# Nanobody variants against a Bacteroides STAS-like domain-containing protein

Target, a STAS-like domain-containing protein from Bacteroides: MYMIKLYDVMSGRDFPDAGRHLHDLMVDNANSDKIIINLDGVSLLPSMFLNVSIGRFIDRYGVEYLKRKISFINITKSQAERMKEYIDRYSN

Starting nanobody, numbered sequentially like the target: EVQLVESGGGLVQTGDSLRLSCAASGSLTGLEFMAWFRQAPGKQRELVARVYADGSLDYADFAKVRFTISRDTAKQTVYLQMSSLRPEDTAVYYCAVDVWLVLYWGQGTQVTVSS

In silico complex, binder last:
């Protein structure tokens, strides 16, 4: 498995740049059995970040592939609900 | 939200069998998989076996022959049957459960295999 510290992805970047960087890390490490995104130290997950990271990954590979490949740790309940709501819009 | 309790670890001899259990509390609505990982001293945590919500299985190469993962859905429990244990199987074994993209870990159970 491959661990991504989202705090380090965000550091020194605005949200679109951070989102692109996260997307590139996910694609570059897709050969791992699982990619784990650690949210420790991260509070905000705005749409401009999610669209170019999670949304772009879904556009390329699909929701079912995302669910098999990506997991989160150190995520708050509110962040997990936000992420679930974001991803659900691709299922309708 | 999801809490995991491992049991069944212990000290055994080479060639012995051991069955690990992991009981999950809380809702598993949206379950993607239940899994066992292990971590030997000084090494990174590695996948042992995983059972997906659809019942499909995934084993590490070292586990394919000697270990069997199974799930009791009614009890929300995942098992690891380990046979023909070797000293290199000595590690802390962690239960992991992925529910709606959130990965939960147990505290681990020690397995020690003496020669």
């Amino acid at each position: 498995m491959y661990m991504i510290k989202l705090y380090d992805v965000m550091s020194g970047r605005d949200f679109p740049d951070a989102g692109r960087h996260l997307h590139d890390l996910m694609v570059d490490n897709a050969n791992s059995d699982k990619i784990i995104i650690n949210l420790d130290g991260v509070s905000l997950l705005p749409s401009m970040f999610l669209n170019v990271s999670i949304g772009r990954f879904i556009d390329r590979y699909g929701v079912e592939y995302l669910k098999r490949k990506i997991s989160f740790i150190n995520i708050t309940k509110s962040q997990a609900e936000r992420m679930k709501e974001y991803i659900d819009r691709y299922s309708n | 939200e999801v809490q995991l309790v491992e049991s069944g670890g212990g000290l055994v001899q080479t060639g012995d069998s051991l069955r690990l259990s992991c009981a999950a509390s809380g809702s598993l609505t949206g379950l993607e998989f239940m899994a066992w990982f292990r971590q030997a001293p000084g090494k990174q945590r590695e996948l042992v076996a995983r059972v997906y919500a659809d019942g499909s299985l995934d084993y590490a190469d070292f586990a394919k022959v000697r270990f069997t993962i199974s799930r009791d859905t009614a009890k929300q429990t995942v098992y690891l049957q380990m046979s023909s244990l070797r000293p290199e199987d000595t590690a802390v074994y962690y239960c992991a459960v992925d529910v709606w993209l959130v990965l939960y870990w147990g505290q681990g159970t020690q397995v020690t295999v003496s020669s």

All structures and binding outcomes here were computed, with no affinity measurements behind them.

## Y52N, L57T, D98Q and L101N

In the starting binder, CDR2 residue Y52 rested against target R68, while L57 had no steady contact. In CDR3, D98 formed a salt bridge with target K34 and a hydrogen bond with S71. L101 packed against target L66, K67 and F72, and its backbone hydrogen-bonded to that of F72.

The variant was predicted to lose affinity. It could not be placed reliably on the target. Putting polar asparagine on a largely hydrophobic patch at binder position 101 was one possible cause.

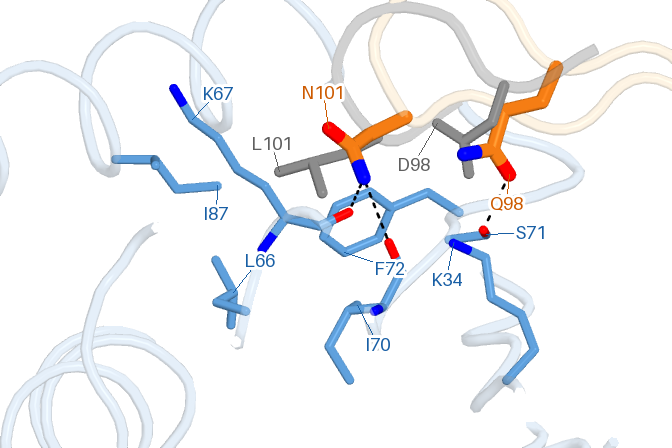
L101N and D98Q with target K34, K67, S71 and F72, showing old side chains in gray, new ones in orange and target residues in blue. In every panel, a dashed line is a polar contact in that particular model; a bond that most other predictions lack is treated as absent in the text.

## Y52N and L57T

This variant made only the CDR2 changes, replacing the ring beside target R68 and the noncontacting leucine.

The pair left predicted binding about unchanged, and the starting design remained the running best. Neither new residue touched the target steadily. Binder L47 reached target D33, while the salt bridges from binder R50 and D98 disappeared. The previous loss therefore probably involved the CDR3 changes.

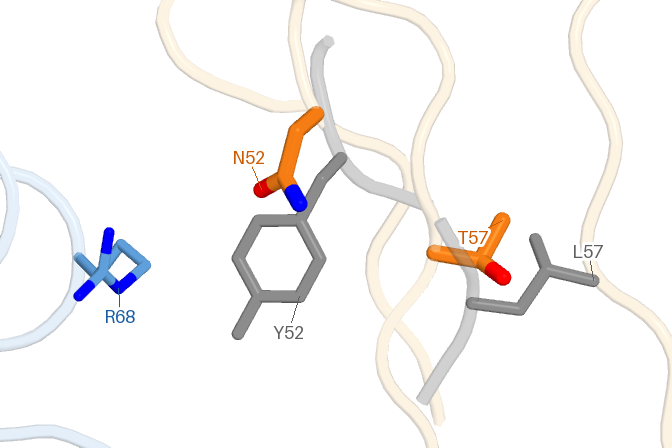
Y52N and L57T with target R68.

## E32M, W100R, L101V and L103F

E32, in CDR1, only grazed target K67. In CDR3, W100 lay against target K84, I87 and D88, L101 against L66, K67 and F72, and L103 against I36 and I73. Both leucines made backbone hydrogen bonds with target F72.

Compared with the running best, these changes produced looser predicted binding. No dependable complex emerged. Replacing so much of the CDR3 packing surface may have been responsible, but no single change could be blamed.

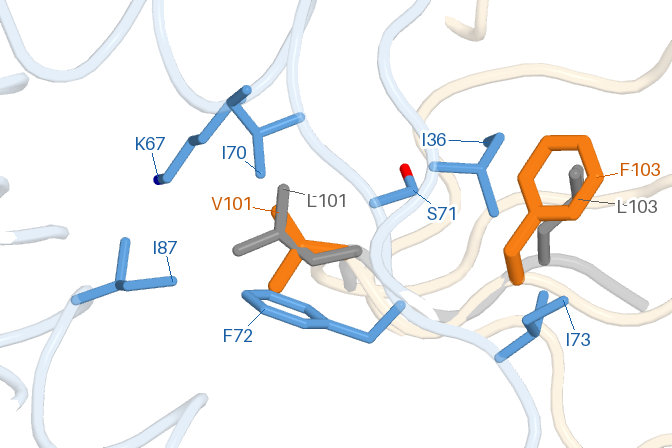
L101V and L103F with target I36, F72, I73 and I87.

## D98Y and L103Q

Binder D98 had supplied polar contacts to target K34 and S71, and L103 had covered target I36 and I73.

This was likely a poorer binder than the running best, and its position on the target was uncertain. Tyrosine could not keep the salt bridge, and glutamine presumably suited the target's isoleucines less well than leucine did.

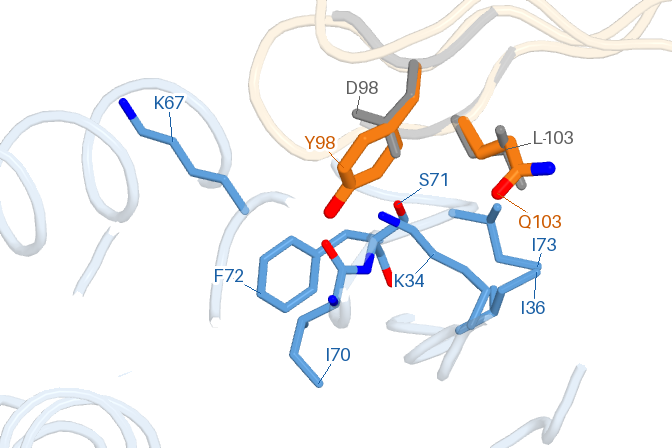
L103Q and D98Y, laid onto the earlier design's pose, with target K34, I36, S71 and I73.

## D58Y, D98Q, V99I and L103I

Binder D58 in CDR2 and V99 in CDR3 had no steady target contacts. D98 engaged target K34 and S71, and L103 packed on I36 and I73.

With these changes the complex was predicted to be more stable, and the variant became the running best. Q98 hydrogen-bonded to target K34, S71 and the K67 backbone. I103 packed on target I36 and S71 and kept the F72 backbone bond, while Y58 and I99 stayed out of contact. Glutamine can both donate and accept hydrogen bonds, which may have outweighed the lost salt bridge, though its contribution was not isolated.

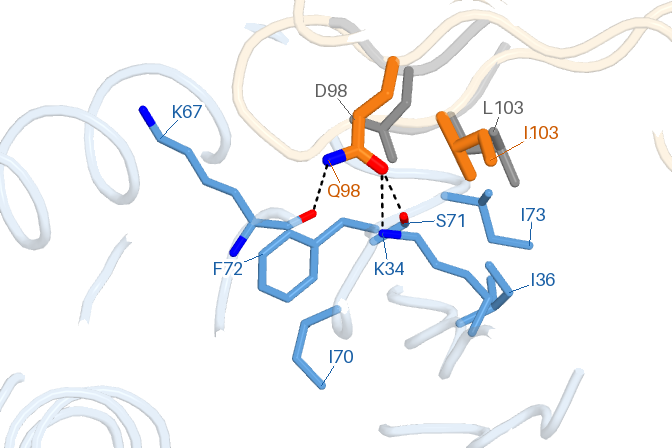
L103I and D98Q with target K34, I36, K67, S71 and F72.

## F33Q and V102I

Binder F33, in CDR1, leaned on target K34, and V102, in CDR3, on target I75.

The variant was predicted to lose a great deal of affinity, and no credible arrangement was found. The lysine's aliphatic stem may have needed the aromatic ring, or the space beside target I75 may have been too tight for isoleucine.

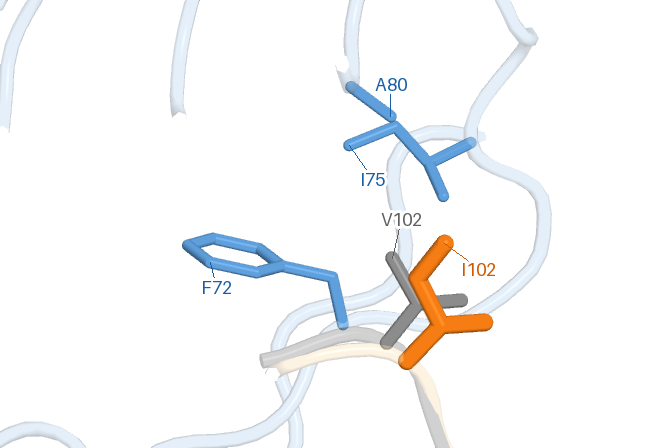
V102I with target F72, I75 and A80.

## V102T and I103Y

Binder V102 contacted target I75, and its neighbor I103 sat against target I36 and S71.

The pair sharply weakened predicted binding and left the binding geometry unresolved. Threonine put a hydroxyl in place of a methyl, and tyrosine added considerable bulk. Either could have disturbed the backbone pairing with target F72.

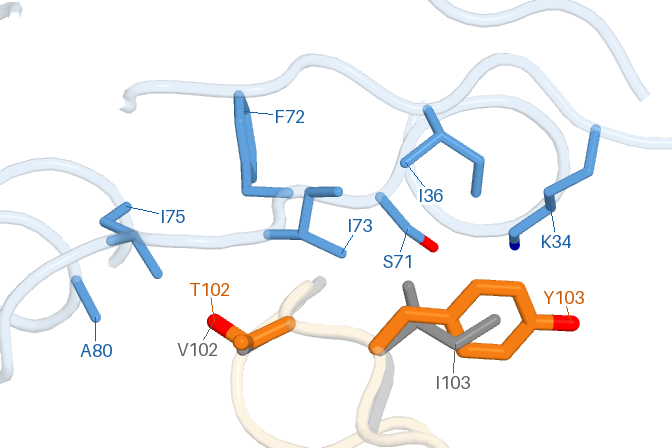
I103Y and V102T with target I36, S71, F72 and I75.

## E32M and V102S

In the running best, E32 packed against target K67 and formed a salt bridge with it. V102 lay on target I75.

These changes produced much looser predicted binding, with no trustworthy model of the complex. One removed a complementary charge and the other a hydrophobic contact, and both may have mattered.

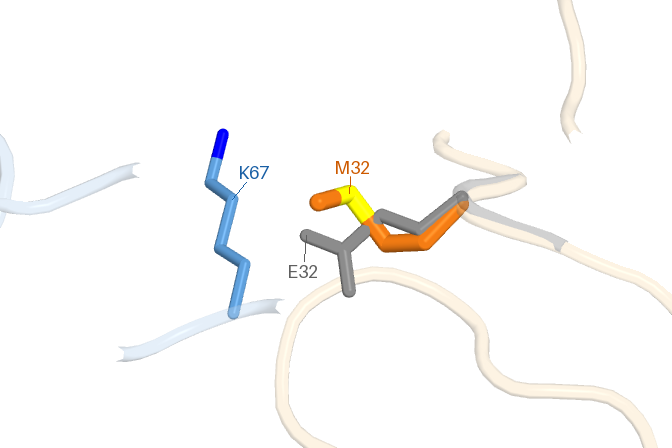
E32M, laid onto the earlier design's pose, with target K67.

## Y52R and I103L

Binder Y52 now only brushed target R68, while I103 packed on target I36 and S71.

This was likely a poorer binder than the running best. R52 also just skimmed target R68. L103 kept the isoleucine's contacts and added target I73, but binder E32 lost its packing on K67, and framework backbone bonds to target M1 and D33 disappeared. A positive charge near target R68 seemed the likelier liability.

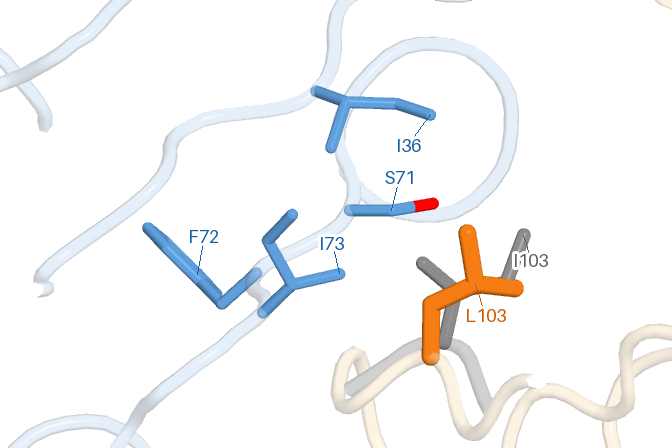
I103L with target I36, S71, F72 and I73.

## E32Q, L101S, V102F and I103V

Binder E32 paired with target K67. The CDR3 stretch from L101 to I103 covered target L66, K67, F72, I75, I36 and S71.

The modelled complex was far less stable, and the nanobody had no well-defined placement. Neutralizing the acid while reshaping the hydrophobic stretch offered several possible causes, which could not be separated.

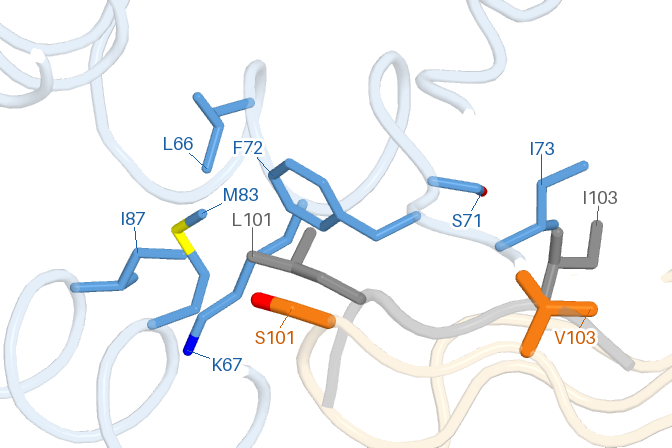
L101S and I103V with target L66, K67, S71 and F72.

## Y52K and Q98D

Binder Y52 made marginal contact with target R68, and Q98 hydrogen-bonded to target K34, S71 and the K67 backbone.

The variant was expected to lose affinity and could not be positioned with confidence. Lysine again brought positive charge near target R68, and the restored aspartate could not donate a hydrogen bond to the target backbone. Both plausibly contributed.

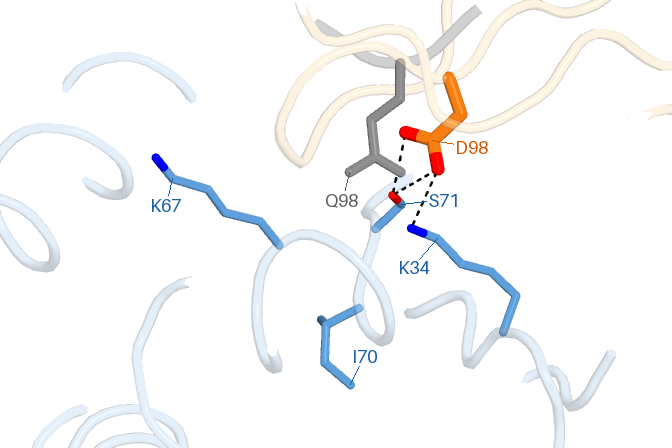
Q98D with target K34, K67, I70 and S71.

## E32L and F33G

These adjacent CDR1 residues each contacted a target lysine: E32 paired with K67, and F33 packed on K34.

The changes greatly weakened predicted binding, and no convincing complex formed. Losing both the charge and the ring probably left CDR1 with little hold, and glycine may also have loosened the loop.

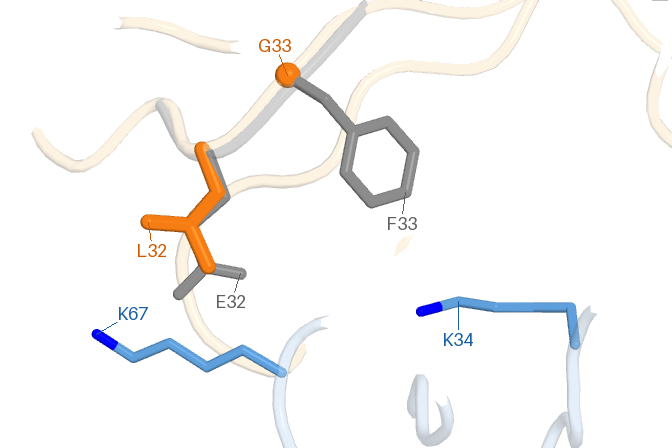
E32L and F33G, laid onto the earlier design's pose, with target K34 and K67.

## E32D and Y52N

Binder E32 held the salt bridge to target K67, and Y52 sat at the edge of target R68.

The pair produced much tighter predicted binding and was carried into the running best. D32 kept the salt bridge and packing, and N52 packed against target R68. Binder D54 gained a salt bridge with R68, F37 reached target K34, and Q98 added a hydrogen bond to the target I70 backbone. The smaller side chains may have let the loops settle closer. Y52N had shown no benefit alongside L57T in the starting design, so any benefit here probably depended on its surroundings.

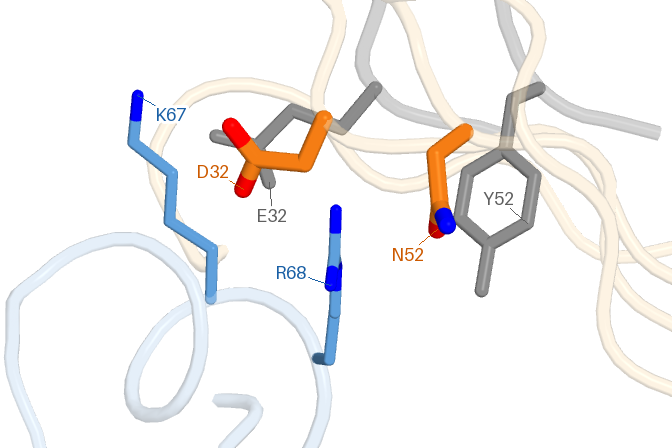
E32D and Y52N with target K67 and R68.

## Q98E and I103L

Binder Q98 hydrogen-bonded to target K34, S71 and the backbones of K67 and I70. I103 packed on target S71.

This was likely a far poorer binder than the running best. E98 made a salt bridge with target K34 and kept the S71 bond, but lost the backbone bonds. L103 shifted its packing to target I73, and binder D32 lost contact with target K67. Glutamate matches glutamine in size but lacks its amide donor, which suggested that the backbone bonds were worth more than the salt bridge.

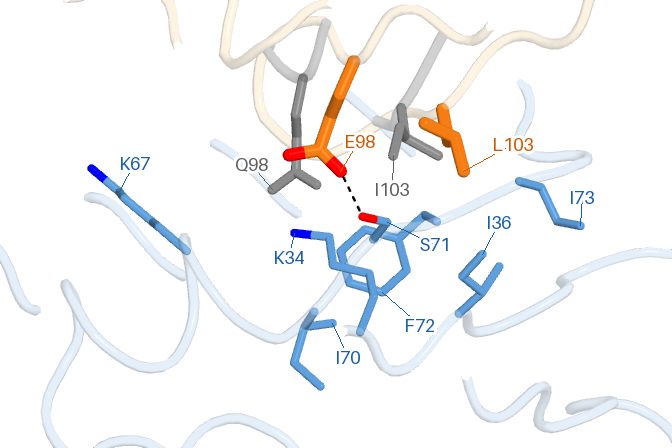
Q98E and I103L with target K34, K67, I70, S71 and I73.

## L101A and I103L

Binder L101 packed against target L66, K67, F72 and I87, and I103 against S71. Both paired with the target F72 backbone.

The complex was predicted to be more stable, and this variant became the running best. A101 touched only target F72, L103 packed on S71 and I73, and both backbone bonds survived. Binder Y58 gained packing and a hydrogen bond with target D33, while Q98 lost its bond to K34. Alanine may have allowed a better overall seating despite covering less surface. Since I103L was tolerated here, the arginine and glutamate looked more responsible for the earlier losses that included it.

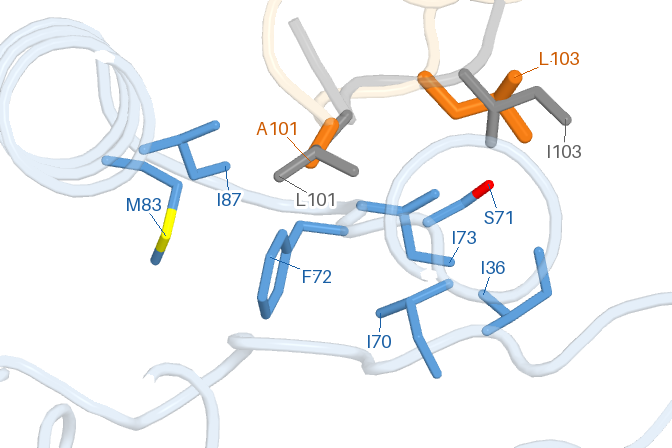
L101A and I103L with target S71, F72, I73 and I87.

## L57T and A101L

Binder L57 had no steady target contact, and A101 touched only target F72.

The variant was predicted to lose affinity. L101 regained target L66, K67 and I87, and Q98 regained K34, but binder Y58 let go of target D33. The contacts of Y58 thus tracked with alanine at 101, consistent with a change in how the nanobody sat.

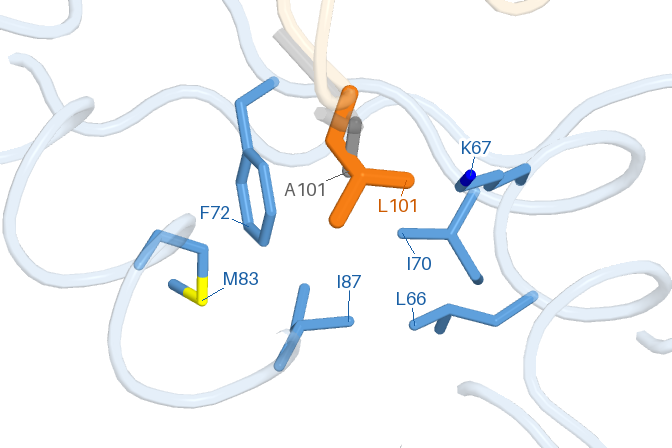
A101L with target L66, K67, F72 and I87.

## T29I and L57T

Neither T29 in CDR1 nor L57 in CDR2 touched the target steadily.

The pair left predicted binding essentially unchanged and was not kept. Both new residues stayed clear of the target. This tolerance of L57T pointed to A101L as the cause of the preceding loss.

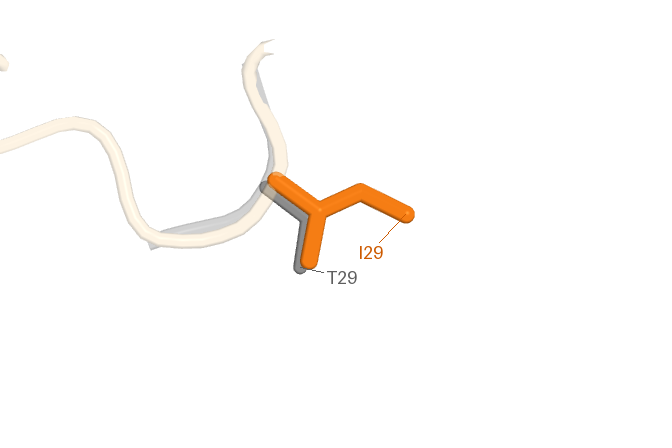
T29I, with no target residue close enough to be drawn.

## N52W and S56G

In CDR2, N52 packed against target R68, and S56 only grazed it.

The changes produced looser predicted binding than the running best. W52 reached target K67 as well as R68, and G56 had no steady contact. Binder D54 lost its salt bridge with R68, and Q98 regained target K34 but lost its I70 backbone bond and S71 packing. The large ring may have displaced these contacts, although glycine could also have altered the loop.

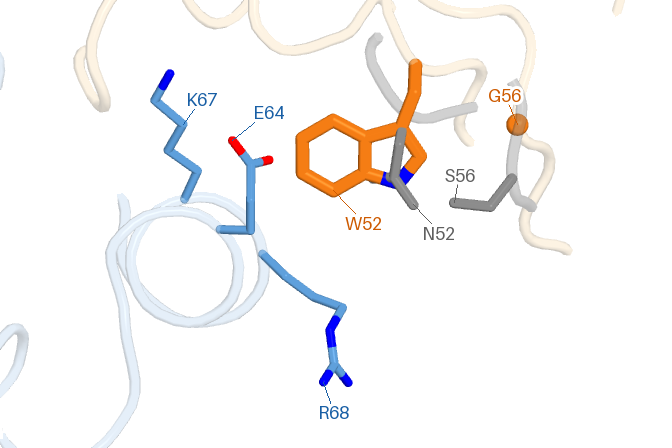
N52W and S56G with target E64, K67 and R68.

## The best design and what the predictions favored

The best design was the L101A and I103L variant, which differed from the start by E32D, Y52N, D58Y, D98Q, V99I and L101A. It was predicted to bind far better than the start, with a confidently modelled interface.

Final sequence: EVQLVESGGGLVQTGDSLRLSCAASGSLTGLDFMAWFRQAPGKQRELVARVNADGSLYYADFAKVRFTISRDTAKQTVYLQMSSLRPEDTAVYYCAVQIWAVLYWGQGTQVTVSS

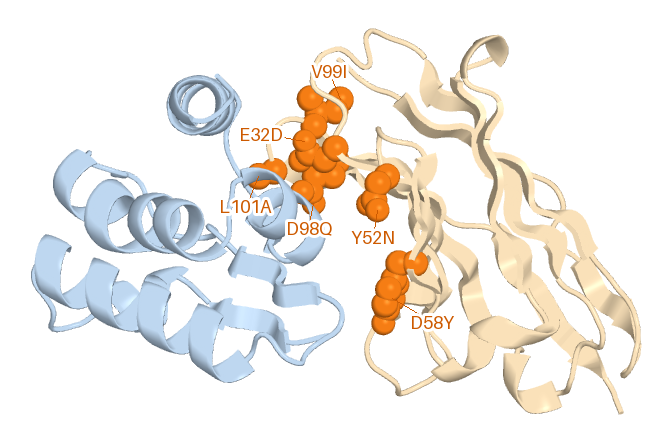
The final complex, with the target in pale blue, the binder in pale orange and side chains that differ from the start as orange spheres.

The predictions favored a CDR3 paired with the target strand at F72 through the backbones of binder residues 101 and 103. Alanine did best at 101, while variants with asparagine, serine or valine there fared poorly. Leucine or isoleucine suited 103, beside target S71 and I73. Binder V102 packed on target I75 and A80, and W100 on K84, I87 and D88. Every variant replacing either did worse, though always alongside other changes. At 98, glutamine was preferred to an acid, apparently because it could hydrogen-bond to the target backbone at K67 and I70.

Around that core, the models favored binder acids facing the target's basic helix, D32 at K67 and D54 at R68, with a small neutral asparagine at 52. Aromatic binder residues covered the other side: F33 on target K34, F37 on M1 and Y58 on D33. Binder positions 29 and 57 tolerated the changes tried.

The predictions argued against positive charge or tryptophan at binder position 52, loss of the acid at 32 or the ring at 33, and polar or aromatic replacements at 102 and 103, although all of these were seen only in combinations. A larger side chain that touched more of the target did not reliably improve predicted binding.